An antibody Fv against a Brachybacterium acetyltransferase

The target was an acetyltransferase from Brachybacterium sp. HMSC06H03: MSIDEGAFENDETRSFWLDHADLGCIGLVRLEDLEDPTPLFDLRLAEEYRGKGLGVEALRAVTRHVFEHFGEVTRFEGRTREDNLAMRRTFVRCGWVKEAHYRESWPVEGGAPLASVAYATLRRDWESGTTTPVPWEEPGL

The starting binder was an antibody Fv: VH: QVQLKESGPGLVAPSQSLSITCTVSGFSKTLPLISWIRQPPGKGLEWLGVIFPLGKASYNSAFLSRLSISKDNSKSQVFLKMNSLQTDDTAIYYCVRNDGSELTVWGAGTTVTVSS VL: DVLMTQTPLSLPVSLGDQASISCRSSQSLDNEFHPTYLEWYLQKPGQSPQLLIYKVSNRASGVPDRFSGSGSGTDFTLKINRVEAEDLGLYYCFQVYRRTATFGGGTKLEIK

The two are predicted to dock like this:
């Protein structure tokens, strides 16, 4: 899978088409705040390609692109709604680590708010093939 | 404030190549998206192509075989090269800043006349 | 590439008339990745084109509310409610679909 320029974006956003060797264009990724050590991203696969295991390959390709082209980025973070299990499984399968659970941070029309969850990968872990755990223990509080 | 200035040859003989330079100023961080657009005398606007921040270009398919867009980030310059010119390539050539899809800043244009 | 067919080529009006300009694309501009990038530009004599409408229906800053855009899929319309002398000139629709862009052929708005 390759990631290439070709989306028209303003100066604050970089957008890239996801091109699969056999399927053609299968999605788009948007990156924001690339001057920040933790940029934001939005990854969207076309509806017909969802639920077919392409999300893992796509997220790996996006992660490689970010770390190879934006040398000041030290970590890459994604957020999703707590019930988006497909995206959460994609994060876990790519070796990303859950770092946050933001209780009731996601409004839902006609229902109780849901949580937003955050996963991230570190550049040093991506380079070495390791997984650094989150230190959840609080020091003597 | 973004400013764009085209510099081109003016008169070109048929079958020759066109080279135009767009010098971009007034940006502080990264060279923006730049489109090339032309307008033949008495005719409409034609979008020729665009160059993206990492150096990839996309082209109008009608020109794909003879058009090349490139840039030099260190000089803040974008280049248009068009081969095999004919008289109907006579036009005013513009470099234009894209803000996303929107054509927000236009150069003054450079007139290219293709004549023997 | 997506072709844009713009009609009419010439639109003679009296001041105060309503004017309507149409663009039709060779394929739907609907897509699941980004908003529909369909824009309208006015080129007055001796000037660069200026943006009037973006994303089908949003007026650019400083554009009077007598200008409106509408449409979806393949069919798009620019409407001018009461034409003023400053509105005369060449109108272009412009579309962006994925990696490329296309102008419509233009419409000359002129006095009868």
């Amino acid at each position: 899978m390759s990631i290439d320029e070709g989306a028209f974006e303003n100066d604050e956003t970089r957008s890239f088409w996801l091109d699969h060797a056999d399927l053609g264009c299968i999605g788009l990724v948007r990156l924001e705040d690339l001057e920040d050590p933790t940029p934001l991203f939005d990854l969207r696969l076309a509806e017909e390609y969802r639920g077919k295991g392409l999300g893992v390959e796509a997220l790996r390709a996006v992660t490689r692109h970010v770390f190879e082209h934006f040398g000041e980025v030290t970590r890459f973070e994604g957020r999703t709604r707590e019930d988006n299990l497909a995206m959460r499984r994609t994060f876990v399968r790519c070796g990303w680590v859950k770092e946050a659970h933001y209780r009731e941070s996601w409004p839902v029309e006609g229902g109780a708010p849901l949580a937003s969850v955050a996963y991230a990968t570190l550049r040093r872990d991506w380079e070495s093939g390791t997984t650094t755990p989150v230190p959840w223990e609080e020091p003597g509080l | 404030q973004v400013q764009l200035k085209e510099s081109g040859p003016g008169l070109v003989a048929p079958s020759q190549s066109l080279s135009i330079t767009c010098t971009v100023s007034g940006f502080s961080k990264t060279l923006p998206l730049i489109s090339w657009i032309r307008q033949p005398p008495g005719k409409g606007l034609e979008w020729l192509g665009v160059i993206f921040p990492l150096g990839k270009a996309s082209y109008n398919s009608a020109f794909l075989s003879r058009l090349s867009i490139s840039k030099d980030n260190s000089k803040s310059q974008v280049f248009l090269k068009m081969n095999s010119l004919q008289t109907d390539d006579t036009a005013i050539y513009y470099c234009v800043r894209n803000d996303g899809s929107e054509l927000t800043v236009w150069g003054a244009g450079t007139t290219v006349t293709v004549s023997s | 590439d997506v072709l844009m067919t713009q009609t009419p080529l010439s639109l003679p009006v009296s001041l105060g008339d309503q004017a309507s300009i149409s663009c039709r694309s060779s394929q739907s501009l609907d897509n699941e990745f980004h908003p529909t990038y369909l824009e309208w530009y006015l080129q007055k004599p001796g000037q660069s084109p200026q943006l009037l409408i973006y994303k089908v229906s949003n007026r650019a800053s400083g554009v009077p509310d007598r200008f409106s855009g509408s449409g979806s899929g393949t069919d798009f319309t620019l409407k001018i409610n009461r034409v003023e002398a400053e509105d005369l000139g060449l109108y272009y629709c412009f579309q962006v679909y994925r990696r490329t862009a296309t102008f419509g052929g233009g419409t000359k708005l002129e006095i009868k």

The site combined an acidic stretch of the target, from Asp4 to Asp11 and including the aromatic Phe8, with a strand surface around Trp17, Gly27, Leu28, Arg44 and Ala46. The antibody's heavy chain mainly faced the former and its light chain the latter. Antibody residues are marked heavy or light and numbered sequentially along each chain. All structures and binding effects described here were predicted by computation, and none was measured in a laboratory.

The mutant heavy p.Phe27Tyr + heavy p.Asn98His + light p.Phe33Leu was predicted to be harmless but no improvement, so the starting design remained the parent sequence. Heavy Tyr27 gained a hydrogen bond to target Asp11, where phenylalanine had made no lasting contact, and heavy His98 lay more fully against target Phe8. Light Leu33 still covered target Gly27, Leu28, Arg44 and Ala46, but lost Trp17 and a backbone hydrogen bond to Arg30. Gains and losses may have cancelled.

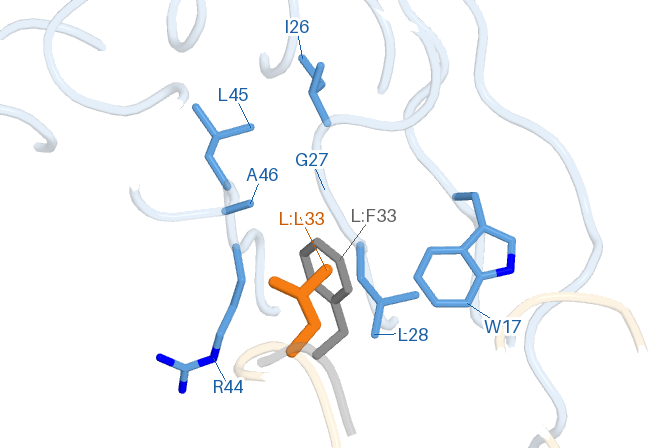
Light p.Phe33Leu is shown with the old side chain in gray, the new one in orange and target residues, including Trp17, Leu28 and Arg44, in blue. In every panel, a dashed line is a polar contact in that particular model; the discussion ignores those that don't recur across predictions.

Heavy p.Phe52Val, in CDR-H2, was expected to hurt severely. The phenylalanine had rested against target Glu5, Gly6 and Phe8, and the mutant could not be placed reliably on the target. A short, branched valine probably could not span the surface that the ring had covered.

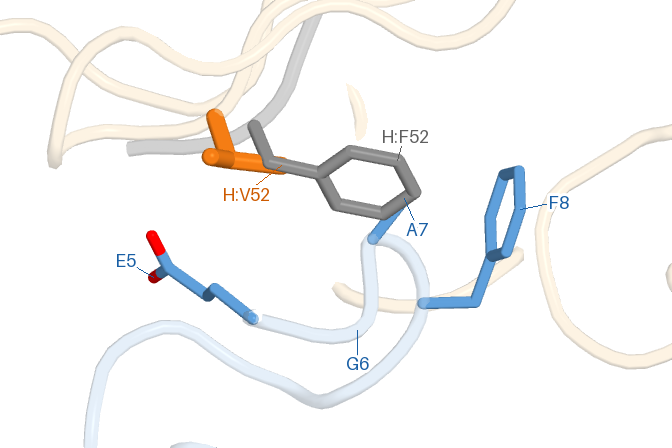
Heavy p.Phe52Val is shown beside target Glu5, Gly6, Ala7 and Phe8.

Heavy p.Pro53Arg, at the neighboring position, was predicted to be helpful and entered the parent sequence. Proline had simply touched target Arg14. Arginine kept that contact, formed salt bridges with target Glu9 and Asp11, and made a backbone hydrogen bond to Glu5, plausibly through the amide hydrogen that proline lacks. Heavy Leu33 also reached target Glu9. These gains apparently outweighed the like charges now close together, heavy Arg53 with target Arg14 and heavy Asp99 with target Asp11.

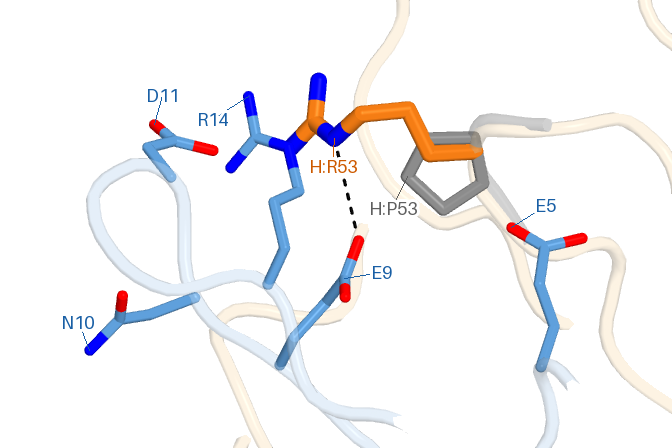
Heavy p.Pro53Arg is shown among target Glu5, Glu9, Asp11 and Arg14.

For light p.Arg99Asp, in CDR-L3, the prediction was neutral, and the parent sequence stood. Arginine had formed salt bridges with target Asp4 and Asp19, hydrogen-bonded to the Glu5 backbone, and touched Gly6 and Trp17. Aspartate kept only Gly6, while heavy Lys56 gained contact with target Gly6 and light Arg98 with target Cys25. The lost bridges may have been worth little, since pairing charges costs them some hydration.

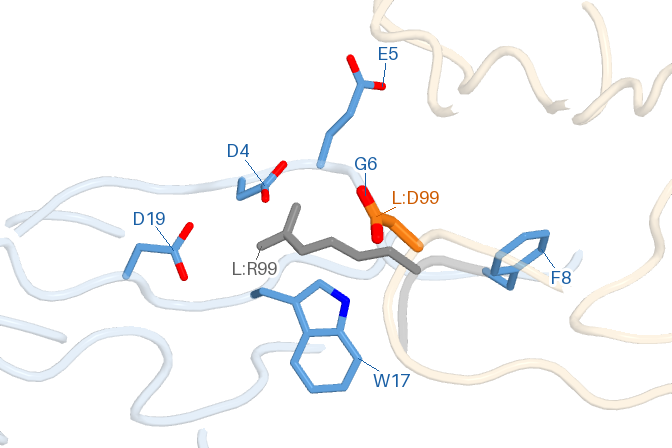
Light p.Arg99Asp is shown with target Asp4, Gly6, Trp17 and Asp19.

Heavy p.Leu33Lys, in CDR-H1, was predicted to be very harmful. Leucine had lain against target Phe8 and Glu9, and no dependable complex emerged with lysine. Despite the acids nearby, a charged group was probably ill suited to the space beside the target's aromatic ring.

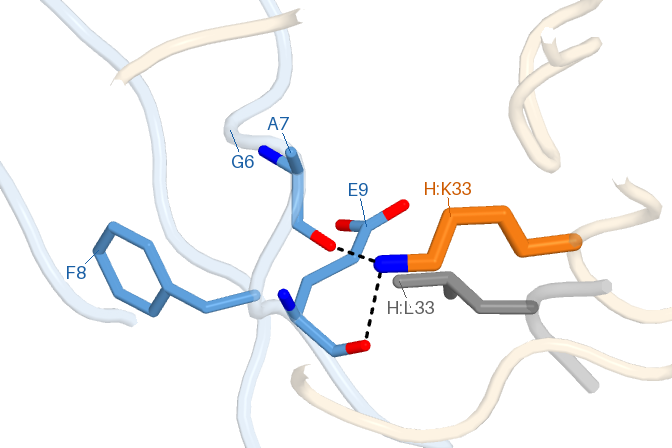
Heavy p.Leu33Lys is shown next to target Phe8 and Glu9.

Heavy p.Leu54Ala was expected to hurt and was not kept. Alanine still touched target Glu5 but lost leucine's contact with target Phe16. Backbone hydrogen bonds to Glu5 also disappeared, both here and at heavy Arg53, Gly55 and Lys56. In this parent sequence, the larger side chain may have helped to position CDR-H2.

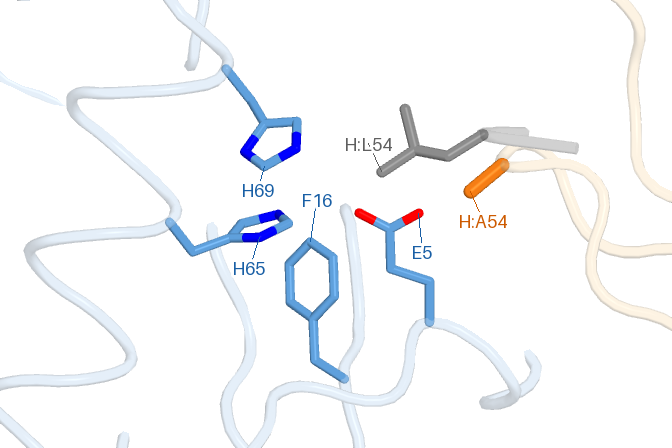
Heavy p.Leu54Ala is shown with target Glu5, Phe16, His65 and His69.

With heavy p.Phe52Met, the predicted harm was large. The parent's ring had covered target Glu5 through Phe8, whereas the mutant had no trustworthy bound arrangement. Methionine is hydrophobic and fairly large, but flexible, which suggested that shape mattered here as well as nonpolar character.

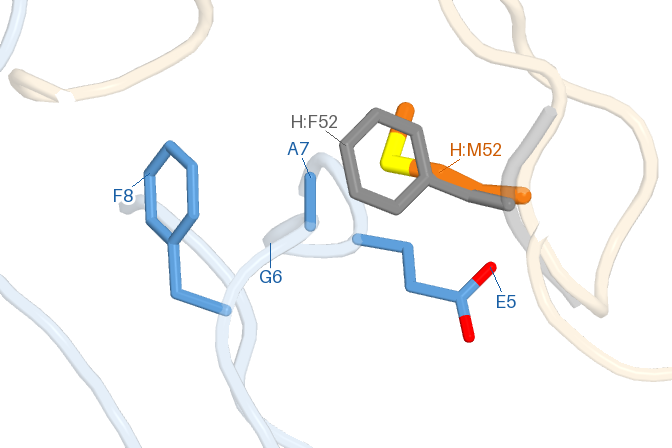
Heavy p.Phe52Met is shown against target Glu5 through Phe8.

Heavy p.Phe52Gln was also expected to hurt greatly, leaving the binding geometry unresolved. A polar amide was probably a poor substitute for a flat ring over target Gly6, Ala7 and Phe8, where small residues leave the backbone accessible.

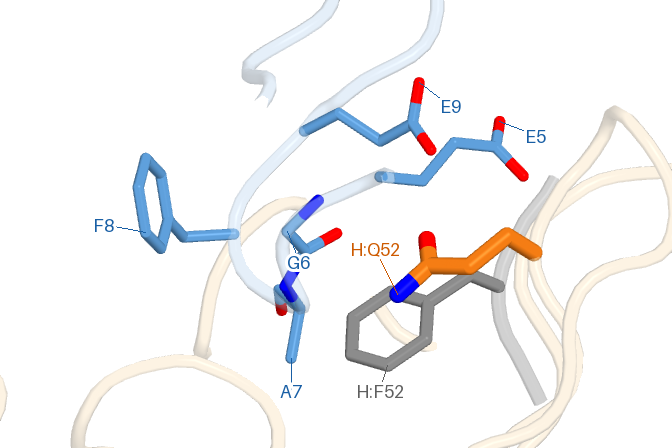
Heavy p.Phe52Gln is shown alongside target Glu5 through Glu9.

Light p.Glu32Asp, in CDR-L1, was predicted to make little difference and was not adopted. The shorter acid kept its contact with target Ala46 and its hydrogen bond to the Glu47 backbone. It lost a salt bridge to target Arg50 and a backbone hydrogen bond to Arg44, and sat near the negative charge of Glu47. Heavy Asp99 was no longer close to target Asp11, which may have offset these costs.

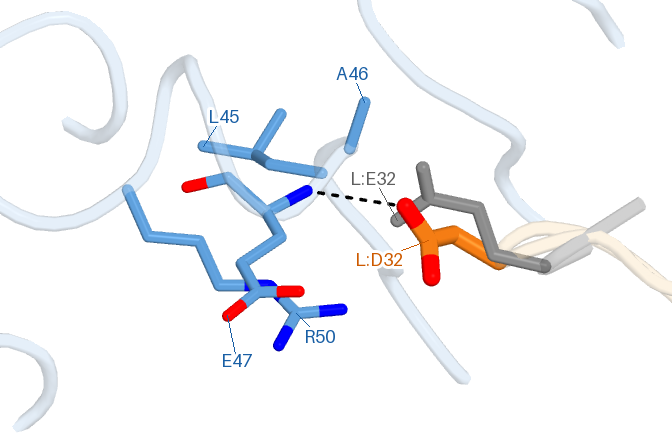
Light p.Glu32Asp is shown near target Ala46, Glu47 and Arg50.

The combination heavy p.Phe52Arg + light p.His34Asn + light p.Arg99Lys was predicted to be strongly harmful, and its contacts could not be assigned. Light His34 had only grazed target Trp17 and Arg30, and light Lys99 preserved a positive charge. Loss of the heavy Phe52 ring was the likeliest cause, given the single mutants, although this mutant did not isolate it.

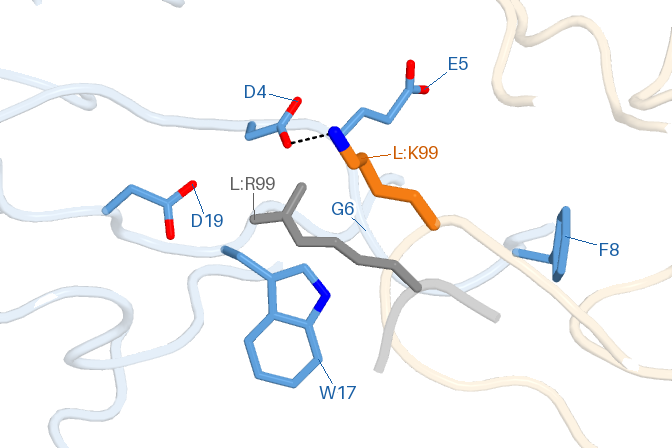
Light p.Arg99Lys is shown with target Asp4, Glu5, Trp17 and Asp19.

Light p.Phe33Thr was expected to hurt badly. Phenylalanine had spread across target Trp17, Ile26, Gly27, Leu28, Arg44 and Ala46, and the threonine mutant gave no convincing complex. Since leucine had been tolerated alongside other mutations, this patch seemed to need hydrophobic bulk, though not necessarily a ring.

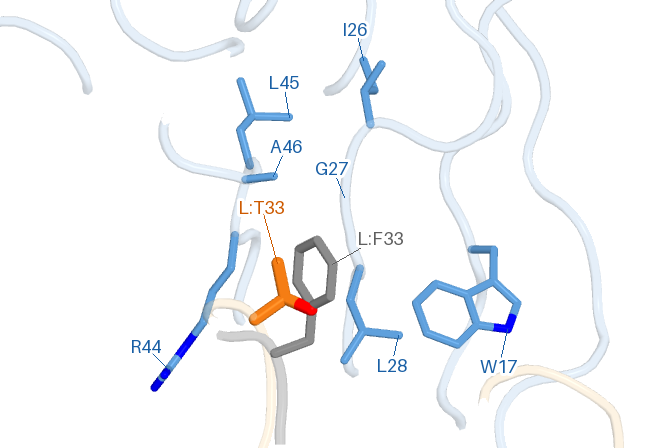
Light p.Phe33Thr is shown over target Trp17, Gly27, Leu28, Arg44 and Ala46.

For heavy p.Phe52Leu + heavy p.Asn98Leu + light p.Phe33Tyr, severe harm was predicted, with no reliable placement of the antibody. Both heavy positions had touched target Phe8, while the light mutation added a hydroxyl to the ring covering the strand surface. Either half of the interface might have suffered, so tyrosine itself could not be judged.

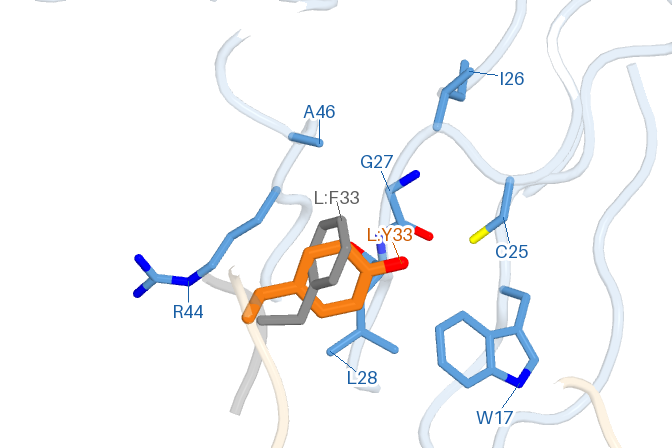
Light p.Phe33Tyr is shown with target Trp17, Cys25, Leu28 and Arg44.

Heavy p.Leu33Ile + heavy p.Leu54His + light p.Arg99Lys was predicted to be very harmful. In the parent sequence, heavy Leu33 had met target Phe8 and Glu9, heavy Leu54 had met Glu5 and Phe16, and light Arg99 had paired with Asp4 and Asp19. Altered branching or added polarity might have disturbed the fit, but without a credible complex the cause remained open.

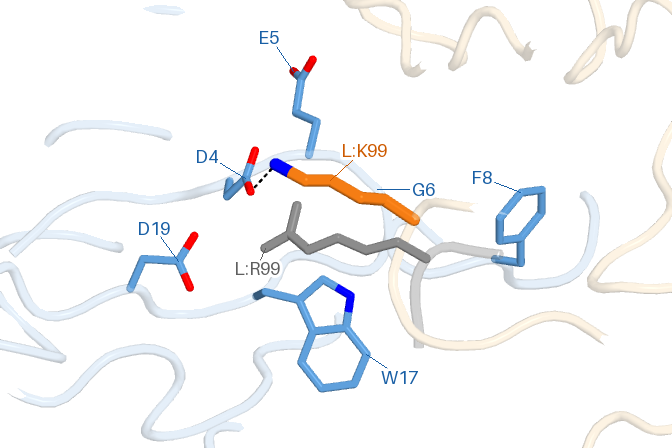
Light p.Arg99Lys is shown amid target Asp4, Gly6, Phe8, Trp17 and Asp19.

Heavy p.Leu54Ala + light p.Glu32Asp + light p.Arg99Asp was expected to help, and the mutant became the parent sequence. Much as in the single mutants, heavy Ala54 lost target Phe16, light Asp32 lost its bridge to Arg50, and light Asp99 kept only Gly6. Light Asp32 now also rested against target Glu47, heavy Lys56 against Gly6 and light Arg98 against Cys25. Heavy Phe52 lost target Glu5, and heavy Arg53 lost its bonds to Glu5 and Asp11. These contacts did not explain the gain. Singly the mutations had been predicted to be harmful or neutral, so the benefit belonged to the combination.

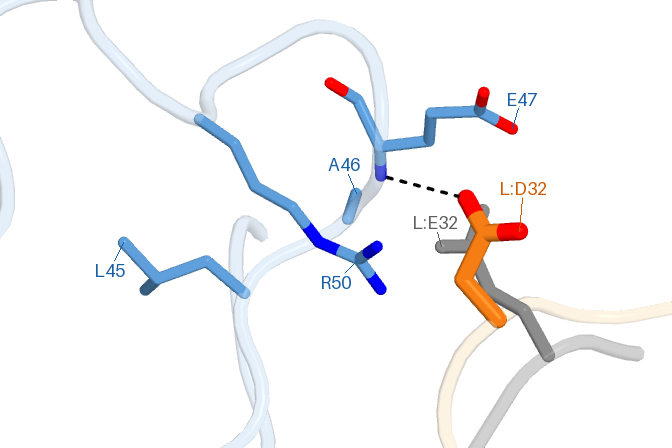
Light p.Glu32Asp is shown beside target Leu45, Ala46, Glu47 and Arg50.

The best design overall thus carried heavy p.Pro53Arg + heavy p.Leu54Ala + light p.Glu32Asp + light p.Arg99Asp. It was predicted to be far better than the start, with moderate confidence in its modelled interface. Its sequence was: VH: QVQLKESGPGLVAPSQSLSITCTVSGFSKTLPLISWIRQPPGKGLEWLGVIFRAGKASYNSAFLSRLSISKDNSKSQVFLKMNSLQTDDTAIYYCVRNDGSELTVWGAGTTVTVSS VL: DVLMTQTPLSLPVSLGDQASISCRSSQSLDNDFHPTYLEWYLQKPGQSPQLLIYKVSNRASGVPDRFSGSGSGTDFTLKINRVEAEDLGLYYCFQVYRDTATFGGGTKLEIK

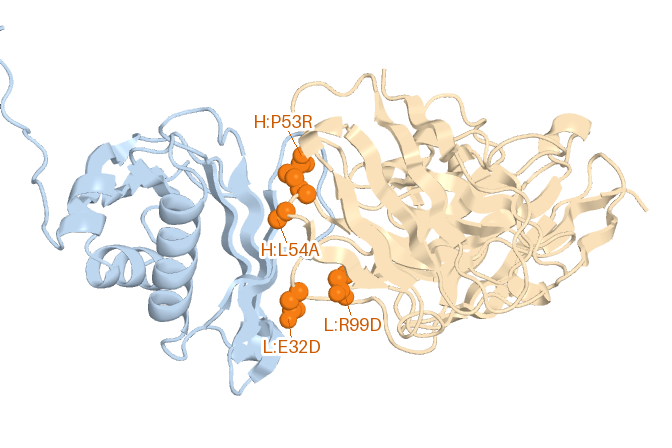
The whole final complex is shown with the target in pale blue, the antibody in pale orange and the side chains that differ from the start as orange spheres.

The predictions favored a binder with two hydrophobic anchors. One surrounded target Phe8, with an aromatic ring at heavy 52 and a leucine at heavy 33. The other was a bulky nonpolar side chain at light 33, covering the strands around target Gly27 and Leu28. Arginine was favored at heavy 53, facing target Glu9, and the best design also paired heavy Lys56, heavy Arg97 and light Arg98 with target acids. Alanine at heavy 54 and aspartates at light 32 and 99 were favored together, though none was alone. The changes to avoid were removing the ring at heavy 52, placing a charge at heavy 33 and putting a small polar residue at light 33.